The starting design was a 76-residue minibinder against a HEPN domain-containing protein from Flavobacterium.

Target sequence: MSEYITKSLNNFESAELLFDNEKYSSSIHCVYYSTYQIILYILKYKLNNEWDSFQERKYAESLNSKNFKEDSHNLTISFIKENITTTNETFGRLFDSKIGILKRYRHTADYKEDAIDTRTATISLDLSRTINDELIKHFAL

Starting binder sequence: MTLEELKEALAAAERGEAKILDGIQDVLNARMSEAKKEIILNGMQQSSEDFYDEGQRIRRAMREAERREAREARGQ

Backbone model:
Amino acid sequence: MSEYITKSLNNFESAELLFDNEKYSSSIHCVYYSTYQIILYILKYKLNNEWDSFQERKYAESLNSKNFKEDSHNLTISFIKENITTTNETFGRLFDSKIGILKRYRHTADYKEDAIDTRTATISLDLSRTINDELIKHFAL
Amino acid sequence: MTLEELKEALAAAERGEAKILDGIQDVLNARMSEAKKEIILNGMQQSSEDFYDEGQRIRRAMREAERREAREARGQ
Repeated sequence: MSEYITKSLNNFESAELLFDNEKYSSSIHCVYYSTYQIILYILKYKLNNEWDSFQERKYAESLNSKNFKEDSHNLTISFIKENITTTNETFGRLFDSKIGILKRYRHTADYKEDAIDTRTATISLDLSRTINDELIKHFAL
Repeated sequence: MTLEELKEALAAAERGEAKILDGIQDVLNARMSEAKKEIILNGMQQSSEDFYDEGQRIRRAMREAERREAREARGQ
């Protein structure tokens, strides 16, 4: 099993455990990375003819990035969105909407002082599960 | 970034680190196999180190901002 798929599954289980212990910020962190790691798997192993181009864009952006981690995540998400949209425009738009909400919740969970309530953590779990299932179906994982 | 913006960014990175460390404690206390705990904690420890490293980069940027603002205050 790929290291990305193994990490994704472990992150999702960690998110469920953390949710059950009312550690909502950490739960959201883990579900975001669960989805992010599936995206990395797809880029590397299902879209491997585009992997080198993706890596070149990532390196080029790193040269002047003030926040390389967030810029790298945004590039990764944009790259997969563009690929999805090429073959299924409706799914591309729905994916963009869902991942955008999950990404915003992760940013709040990781960096803001705001308390994270049960509803936000529940939505984040549901979004990650849904996005992961849709990516698995679309890319025949 | 201004020095004030960098101070806010540092506090945010330190909160991210603290939140992951709290989550690590919950995993340590959870009912699961030691093999599963090891895999999960390895990833969470990497996340903790990433937040710490982010904080160190921000601290370096704060020192540069202090020097810049001091020069601007002197009209240089």

The binder laid two helices across a mostly helical face of the target. From helix 1, Ala12, Arg15, Gly16 and Lys19 met the target stretch from Ala109 to Glu113, Ile20 rested on target His29, and Asp26 on target Lys23. Met32, in the connecting loop, touched target Leu17. From helix 2, Ile39, Ile40 and Met44 lay against target Asn10, Ser14 and Leu18, while Ser47, Phe51 and Glu54 gathered around target His29 and Tyr111. Every structure and every effect on binding described here was computed rather than measured.

## Mutant 1: Gly16Ala

The Gly16Ala mutant was predicted to bind more strongly than the starting design. Gly16, in helix 1, had made a backbone-to-backbone hydrogen bond with target Asp110, whereas alanine packed against both Asp110 and Tyr111. Binder Asp22 also gained a salt bridge to target Lys23. The methyl probably filled a small gap, and alanine favors a helix more than glycine does. This mutant became the parent, the design on which the next mutations were made.

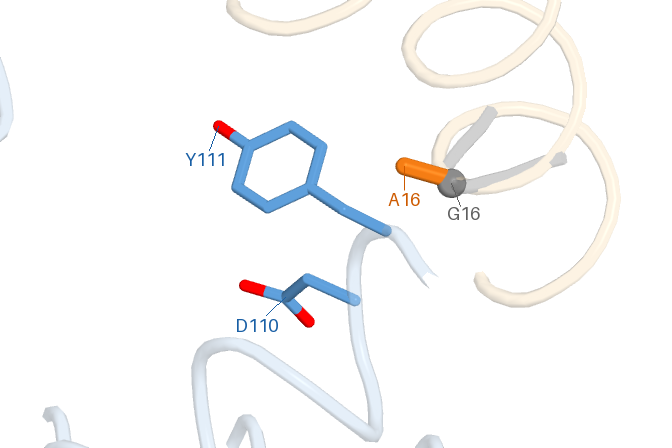
Gly16Ala beside target Asp110 and Tyr111, with the old side chain in gray, the new one in orange and target residues in blue. Dashes in these pictures mark polar contacts in a single prediction; the discussion ignores those that don't recur across predictions.

## Mutant 2: Ile39Thr, Leu41Lys, Asp50Asn

With Ile39Thr, Leu41Lys and Asp50Asn in helix 2, the predicted affinity improved. Thr39 lay against target Asn10 as isoleucine had, positions 41 and 50 had no lasting contact before or after, and binder Asp26 picked up target Asn21. Threonine may have suited its polar neighbor better, but the three effects could not be separated. All three mutations were carried forward.

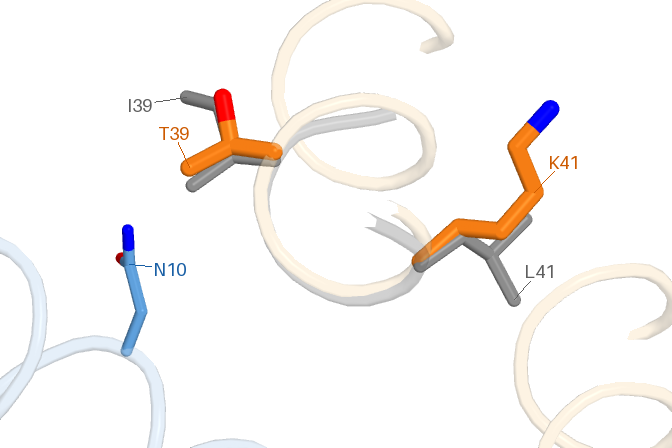
Ile39Thr and Leu41Lys, shown with target Asn10.

## Mutant 3: Ala16Ser, Asp22Asn, Ala30Leu

When Ala16Ser, Asp22Asn and Ala30Leu were introduced, modelled binding strengthened. Ser16 kept the packing on target Asp110 and Tyr111 and hydrogen-bonded to the Asp110 backbone. Asn22 gave up the salt bridge to target Lys23, and loop residue 30 left target Leu17 to graze Asn21.

The binder also shifted. Its Ile20 gained packing on target Ser25 and a backbone hydrogen bond to Ser26, and its Lys19 traded a bond to target Ser26 for packing on Asp110. Binder Arg15 lost its bond to target Tyr111 and its packing on Glu113. The new seating may have mattered more than any single contact. This mutant became the parent.

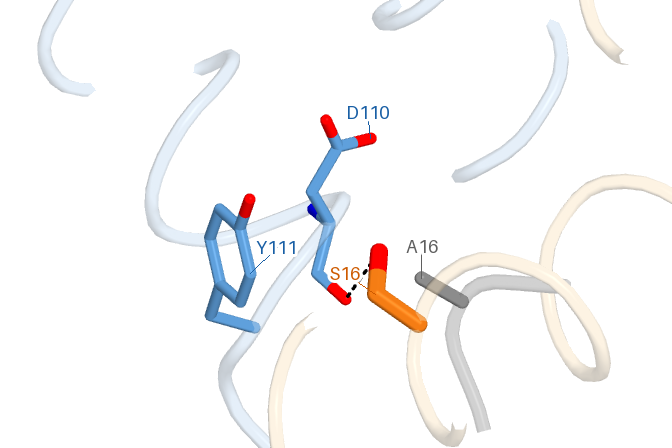
Ala16Ser beside target Asp110 and Tyr111.

## Mutant 4: Asn22Asp, Ile24Leu, Gly43Ala

The mutant carrying Asn22Asp, Ile24Leu and Gly43Ala was expected to bind far more weakly than the parent. In the parent, Asn22 had no regular partner, Ile24 leaned on target Leu18, and Gly43 skimmed target Asn10 and Ser14. The mutant could not be placed reliably on the target, so there were no new contacts to explain the loss. It was dropped.

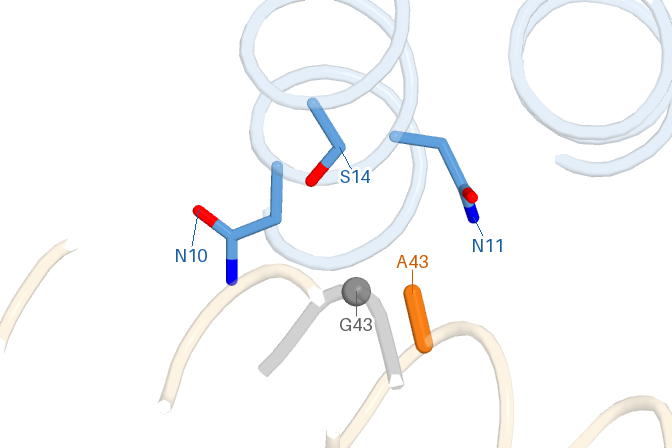
Gly43Ala near target Asn10, Asn11 and Ser14.

## Mutant 5: Gly23Ser, Phe51Leu, Arg57Glu

For Gly23Ser, Phe51Leu and Arg57Glu together, the computed affinity fell steeply, and the parent was kept. Gly23 had lain just within reach of target Leu18, Lys23 and Ser26, Phe51 had packed against target His29, and Arg57 had made no stable contact. No trustworthy arrangement emerged for the mutant. Crowding at position 23 and loss of the aromatic ring at 51 were both plausible causes.

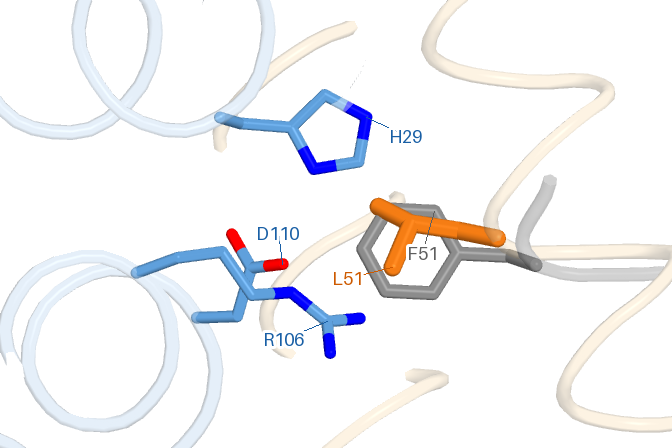
Phe51Leu with target His29, Arg106 and Asp110.

## Mutant 6: Ser16Ala, Ile20Ala, Leu30Ala

Introducing Ser16Ala, Ile20Ala and Leu30Ala greatly weakened predicted binding. Ile20 had reached target Ser25, Ser26, His29 and Asp110, and alanine held none of them. Ala16 retained only packing on target Asp110, and Ala30 returned to target Leu17. The binder moved, restoring its Arg15 contacts with target Tyr111 and Glu113 but losing others, including the salt bridge from its Asp26 to target Lys23. Truncating the well-connected Ile20 seemed the likeliest cause, though it was not isolated. The parent stayed.

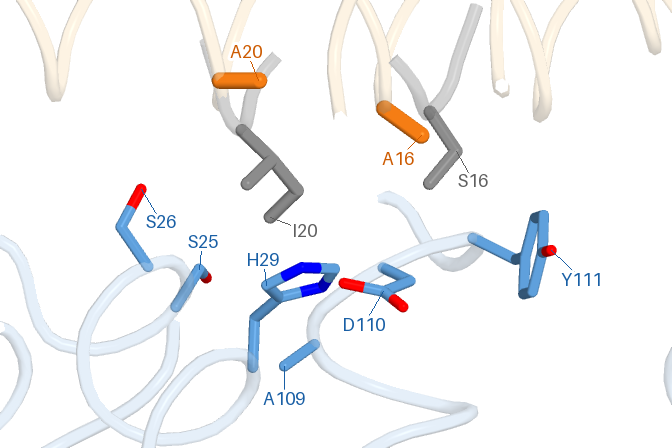
Ile20Ala and Ser16Ala with target Ser25, Ser26, His29, Asp110 and Tyr111.

## Mutant 7: Asn42Thr, Asn50Val, Phe51His

The Asn42Thr, Asn50Val and Phe51His mutant was predicted to bind much less well than the parent and was set aside. All three helix 2 residues had touched the target. Asn42 lay on target Asn10 and Phe51 on target His29, while Asn50, in this parent, hydrogen-bonded to that histidine and packed against target Tyr33. Valine's side chain cannot make such a bond, but the mutant's placement was too uncertain to assign blame.

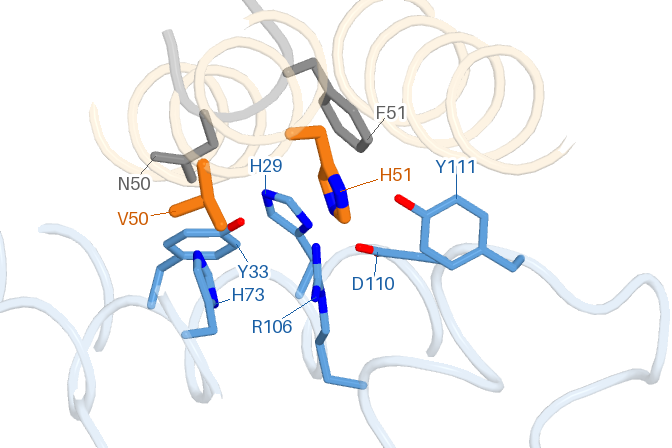
Asn50Val and Phe51His, laid onto the parent's pose, near target His29, Tyr33, Asp110 and Tyr111.

## Mutant 8: Gly43Ala

For Gly43Ala alone, the predicted affinity held steady. Alanine brushed target Asn10 and Ser14 as glycine had, and just reached Cys30. Binder Ile40 gained target Ser14, while binder Asn42 lost target Asn10 and binder Asn50 lost its bond to target His29. The methyl was tolerated but not adopted. This suggested that mutant 4 had suffered from Asn22Asp, Ile24Leu or the combination of its mutations.

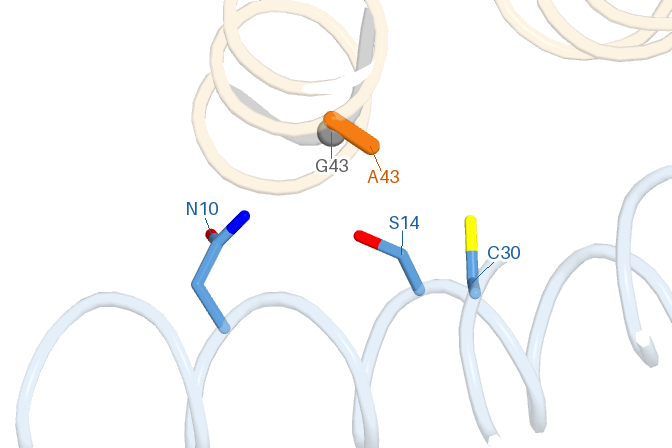
Gly43Ala with target Asn10, Ser14 and Cys30.

## Mutant 9: Ile20Lys, Glu49Ile, Asn50Asp

Once Ile20Lys, Glu49Ile and Asn50Asp were introduced, modelled binding weakened severely, and the parent was retained. No dependable complex was found. Lysine put a charge where isoleucine had nestled by target Ser26 and His29, Ile49 could not reproduce the glutamate's salt bridge to target Lys7, and Asp50 replaced a neutral amide beside target His29 and Tyr33. Any of these could have contributed.

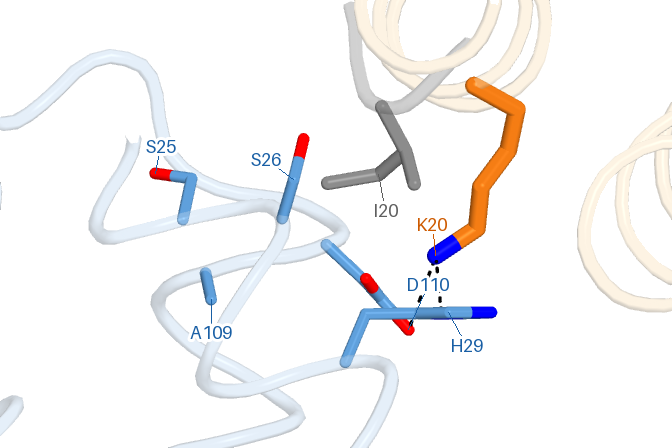
Ile20Lys among target Ser25, Ser26, His29, Ala109 and Asp110.

## Mutant 10: Glu54Tyr

The Glu54Tyr mutant was expected to be a far weaker binder than the parent. Glu54, in helix 2, had hydrogen-bonded to target Tyr111, whereas tyrosine lay against target Phe68 and Lys69. Binder Met1 gained target Lys66, and binder Arg57 and Ala61 gained target Phe68, but binder Asn50 lost its bond to target His29. The added contacts apparently did not make up for the carboxylate's bond to the Tyr111 side of the site, and the mutation was discarded.

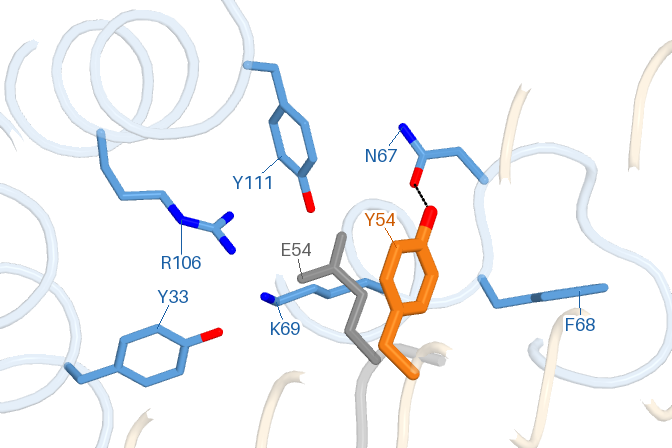
Glu54Tyr with target Phe68, Lys69, Tyr111 and nearby residues.

## Mutant 11: Lys36His

For Lys36His, the computed affinity declined sharply. Both side chains packed against target Leu17 from helix 2, so the contacts did not explain the result. Perhaps lysine's flexible aliphatic stem or its charge offered something that a short, mostly neutral ring could not. Lysine was kept.

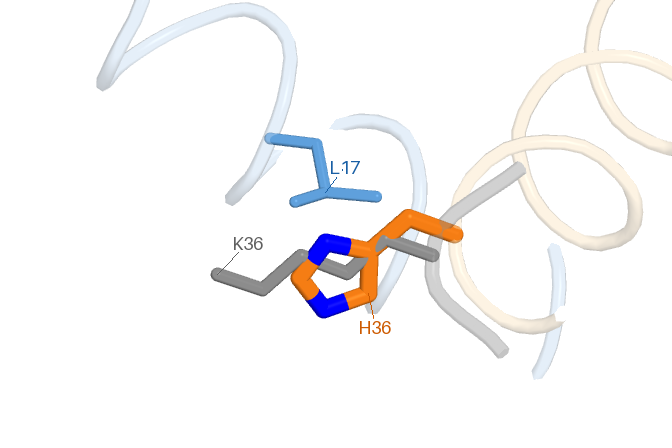
Lys36His beside target Leu17.

## Mutant 12: Asn42Tyr

When Asn42Tyr was introduced, predicted binding became much weaker. Asn42 had rested against target Asn10, and with tyrosine there the binder had no well-defined position. The large ring may not have fitted where helix 2 ran close to the target. The parent was unchanged.

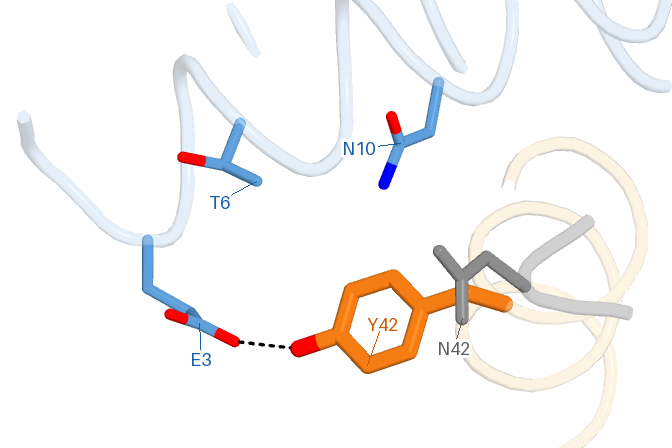
Asn42Tyr near target Glu3, Thr6 and Asn10.

## Mutant 13: Ile20Thr, Ile24Val, Leu30Val

The mutant with Ile20Thr, Ile24Val and Leu30Val was predicted to bind far less tightly than the parent and was not kept. Each mutation shortened a contacting side chain: Ile20 at the patch around target Ser26 and His29, Ile24 at target Leu18, and Leu30 at the edge of target Asn21. The mutant had no convincing fit, plausibly because it had lost too much hydrophobic surface.

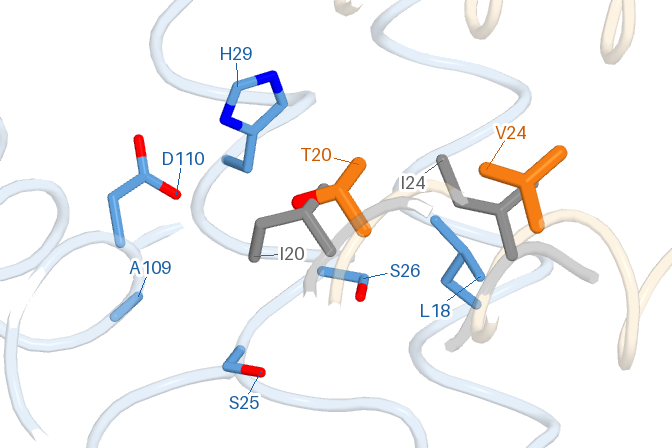
Ile20Thr and Ile24Val with target Leu18, Ser25, Ser26, His29 and Asp110.

## Mutant 14: Ile20Ala, Lys36Asp, Gln46Asn

With Ile20Ala, Lys36Asp and Gln46Asn, the modelled affinity dropped far below that of the parent, which was retained. These mutations removed most of the side chain facing target Ser26 and His29, put a short acid beside hydrophobic target Leu17, and shortened the residue lying on target Lys7. The complex could not be modelled with confidence, and their separate costs remained unknown.

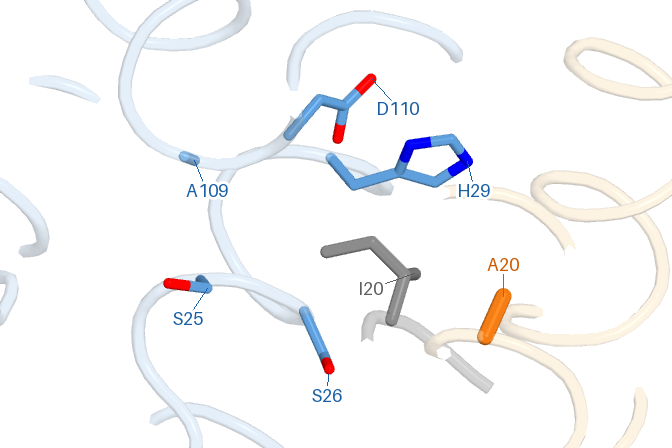
Ile20Ala, laid onto the parent's pose, with target Ser25, Ser26, His29, Ala109 and Asp110.

## Mutant 15: Ile20Val, Lys36Met, Glu49Lys

Introducing Ile20Val, Lys36Met and Glu49Lys weakened computed binding drastically and left the binder's position unresolved. Valine removed just one carbon near target His29, and methionine kept a long chain beside target Leu17 but lacked the charge. Lys49 turned the salt bridge with target Lys7 into a possible repulsion. None was tested alone, and none was carried forward.

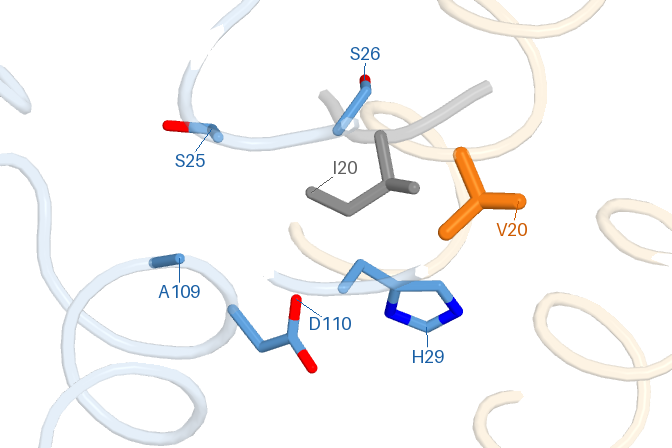
Ile20Val among target Ser25, Ser26, His29, Ala109 and Asp110.

## Mutant 16: Gly23Ala

The Gly23Ala mutant was expected to bind much more weakly than the parent. Glycine had lightly touched target Leu18, Lys23 and Ser26, and alanine still grazed Leu18 and Ser26. However, binder Lys19 and Ile20 came off target Asp110, and binder Asn42 came off target Asn10. New contacts from binder Ser47 to target His29 and binder Arg57 to target Asp71 did not compensate. The methyl probably kept helix 1 from seating closely, and glycine stayed.

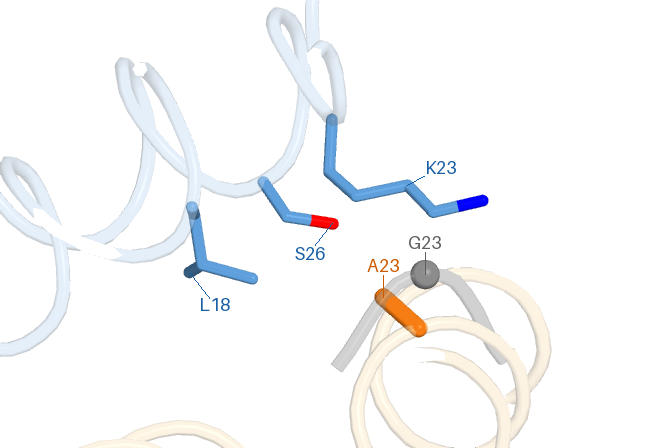
Gly23Ala facing target Leu18, Lys23 and Ser26.

## Mutant 17: Ser16Ala

For Ser16Ala alone, the predicted affinity improved. Alanine gave up the hydrogen bond to the target Asp110 backbone but kept the packing on Asp110 and Tyr111. That bond may not have repaid the cost of burying a hydroxyl, and alanine is the better helix former. In hindsight, the gain in mutant 3 presumably came from Asp22Asn, Ala30Leu or both. This mutant became the parent.

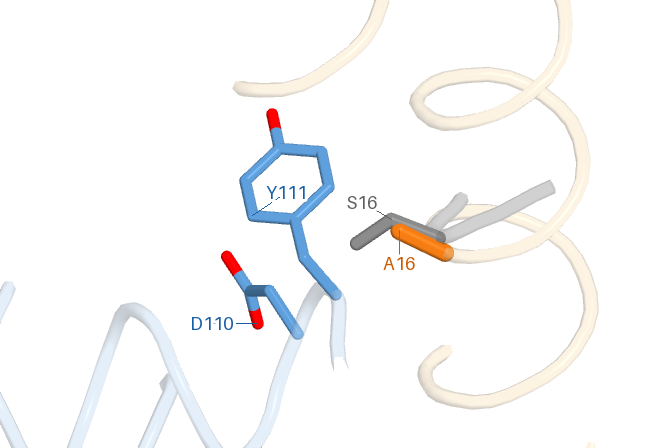
Ser16Ala beside target Asp110 and Tyr111.

## Mutant 18: Ser47Trp

When Ser47Trp was introduced, modelled binding weakened greatly. Serine, in helix 2, had only skimmed target His29 and Cys30, whereas tryptophan packed against target His29, Tyr33 and His73. The binder shifted, gaining a salt bridge from its Arg15 to target Glu113 and packing from its Phe51 on target Tyr111, but its Ile20 lost target Ser25 and Ser26. The indole seemed to have made room for itself by displacing helix 1, and it was not kept.

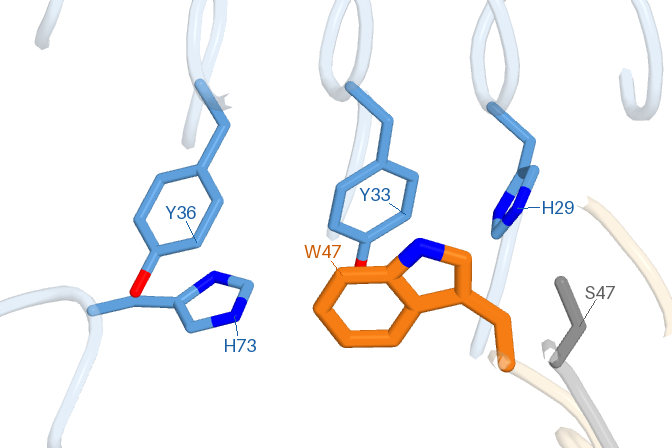
Ser47Trp, with the parent laid onto the new pose, near target His29, Tyr33, Tyr36 and His73.

## The final design and what the target favored

The best design was mutant 17, which carried Gly16Ala, Asp22Asn, Ala30Leu, Ile39Thr, Leu41Lys and Asp50Asn. It was predicted to bind far better than the starting design, with a confidently modelled interface.

Final binder sequence: MTLEELKEALAAAERAEAKILNGIQDVLNLRMSEAKKETIKNGMQQSSENFYDEGQRIRRAMREAERREAREARGQ

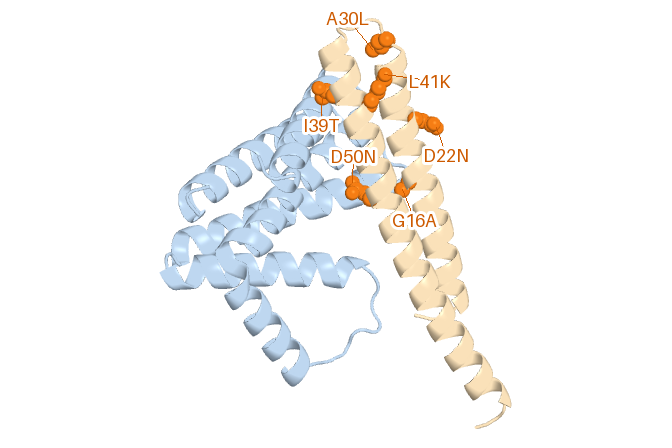
The final complex, with the target in pale blue, the binder in pale orange and the side chains that differ from the start as orange spheres.

On binder helix 1, the predictions favored small residues around a hydrophobic anchor. Alanine at 16 suited target Asp110 and Tyr111 better than glycine or serine, while position 23 did best as glycine. Between them, Ile20 spanned target Ser25, Ser26, His29 and Asp110. Every mutant that replaced it fared far worse, although each carried other mutations too. Binder Ile24, Val27 and Leu30 covered target Leu18 and Asn21, and binder Asp26 paired with target Lys23.

On helix 2, the favored face was more polar. Single mutations supported lysine at 36 against target Leu17, a compact asparagine at 42 against target Asn10, and glutamate at 54 bonded to target Tyr111. Binder Thr39, lying along target Asn10 to Leu17, and binder Asn50 and Phe51, at target His29, also carried the interface, but were only ever changed in combination. Position 43 accepted glycine or alanine.

The predictions argued against shrinking or charging binder position 20, adding even a methyl at 23, and placing histidine at 36 or large aromatic rings at 42, 47 or 54. They favored preserving the close fit of both helices over adding bulk to reach new target residues.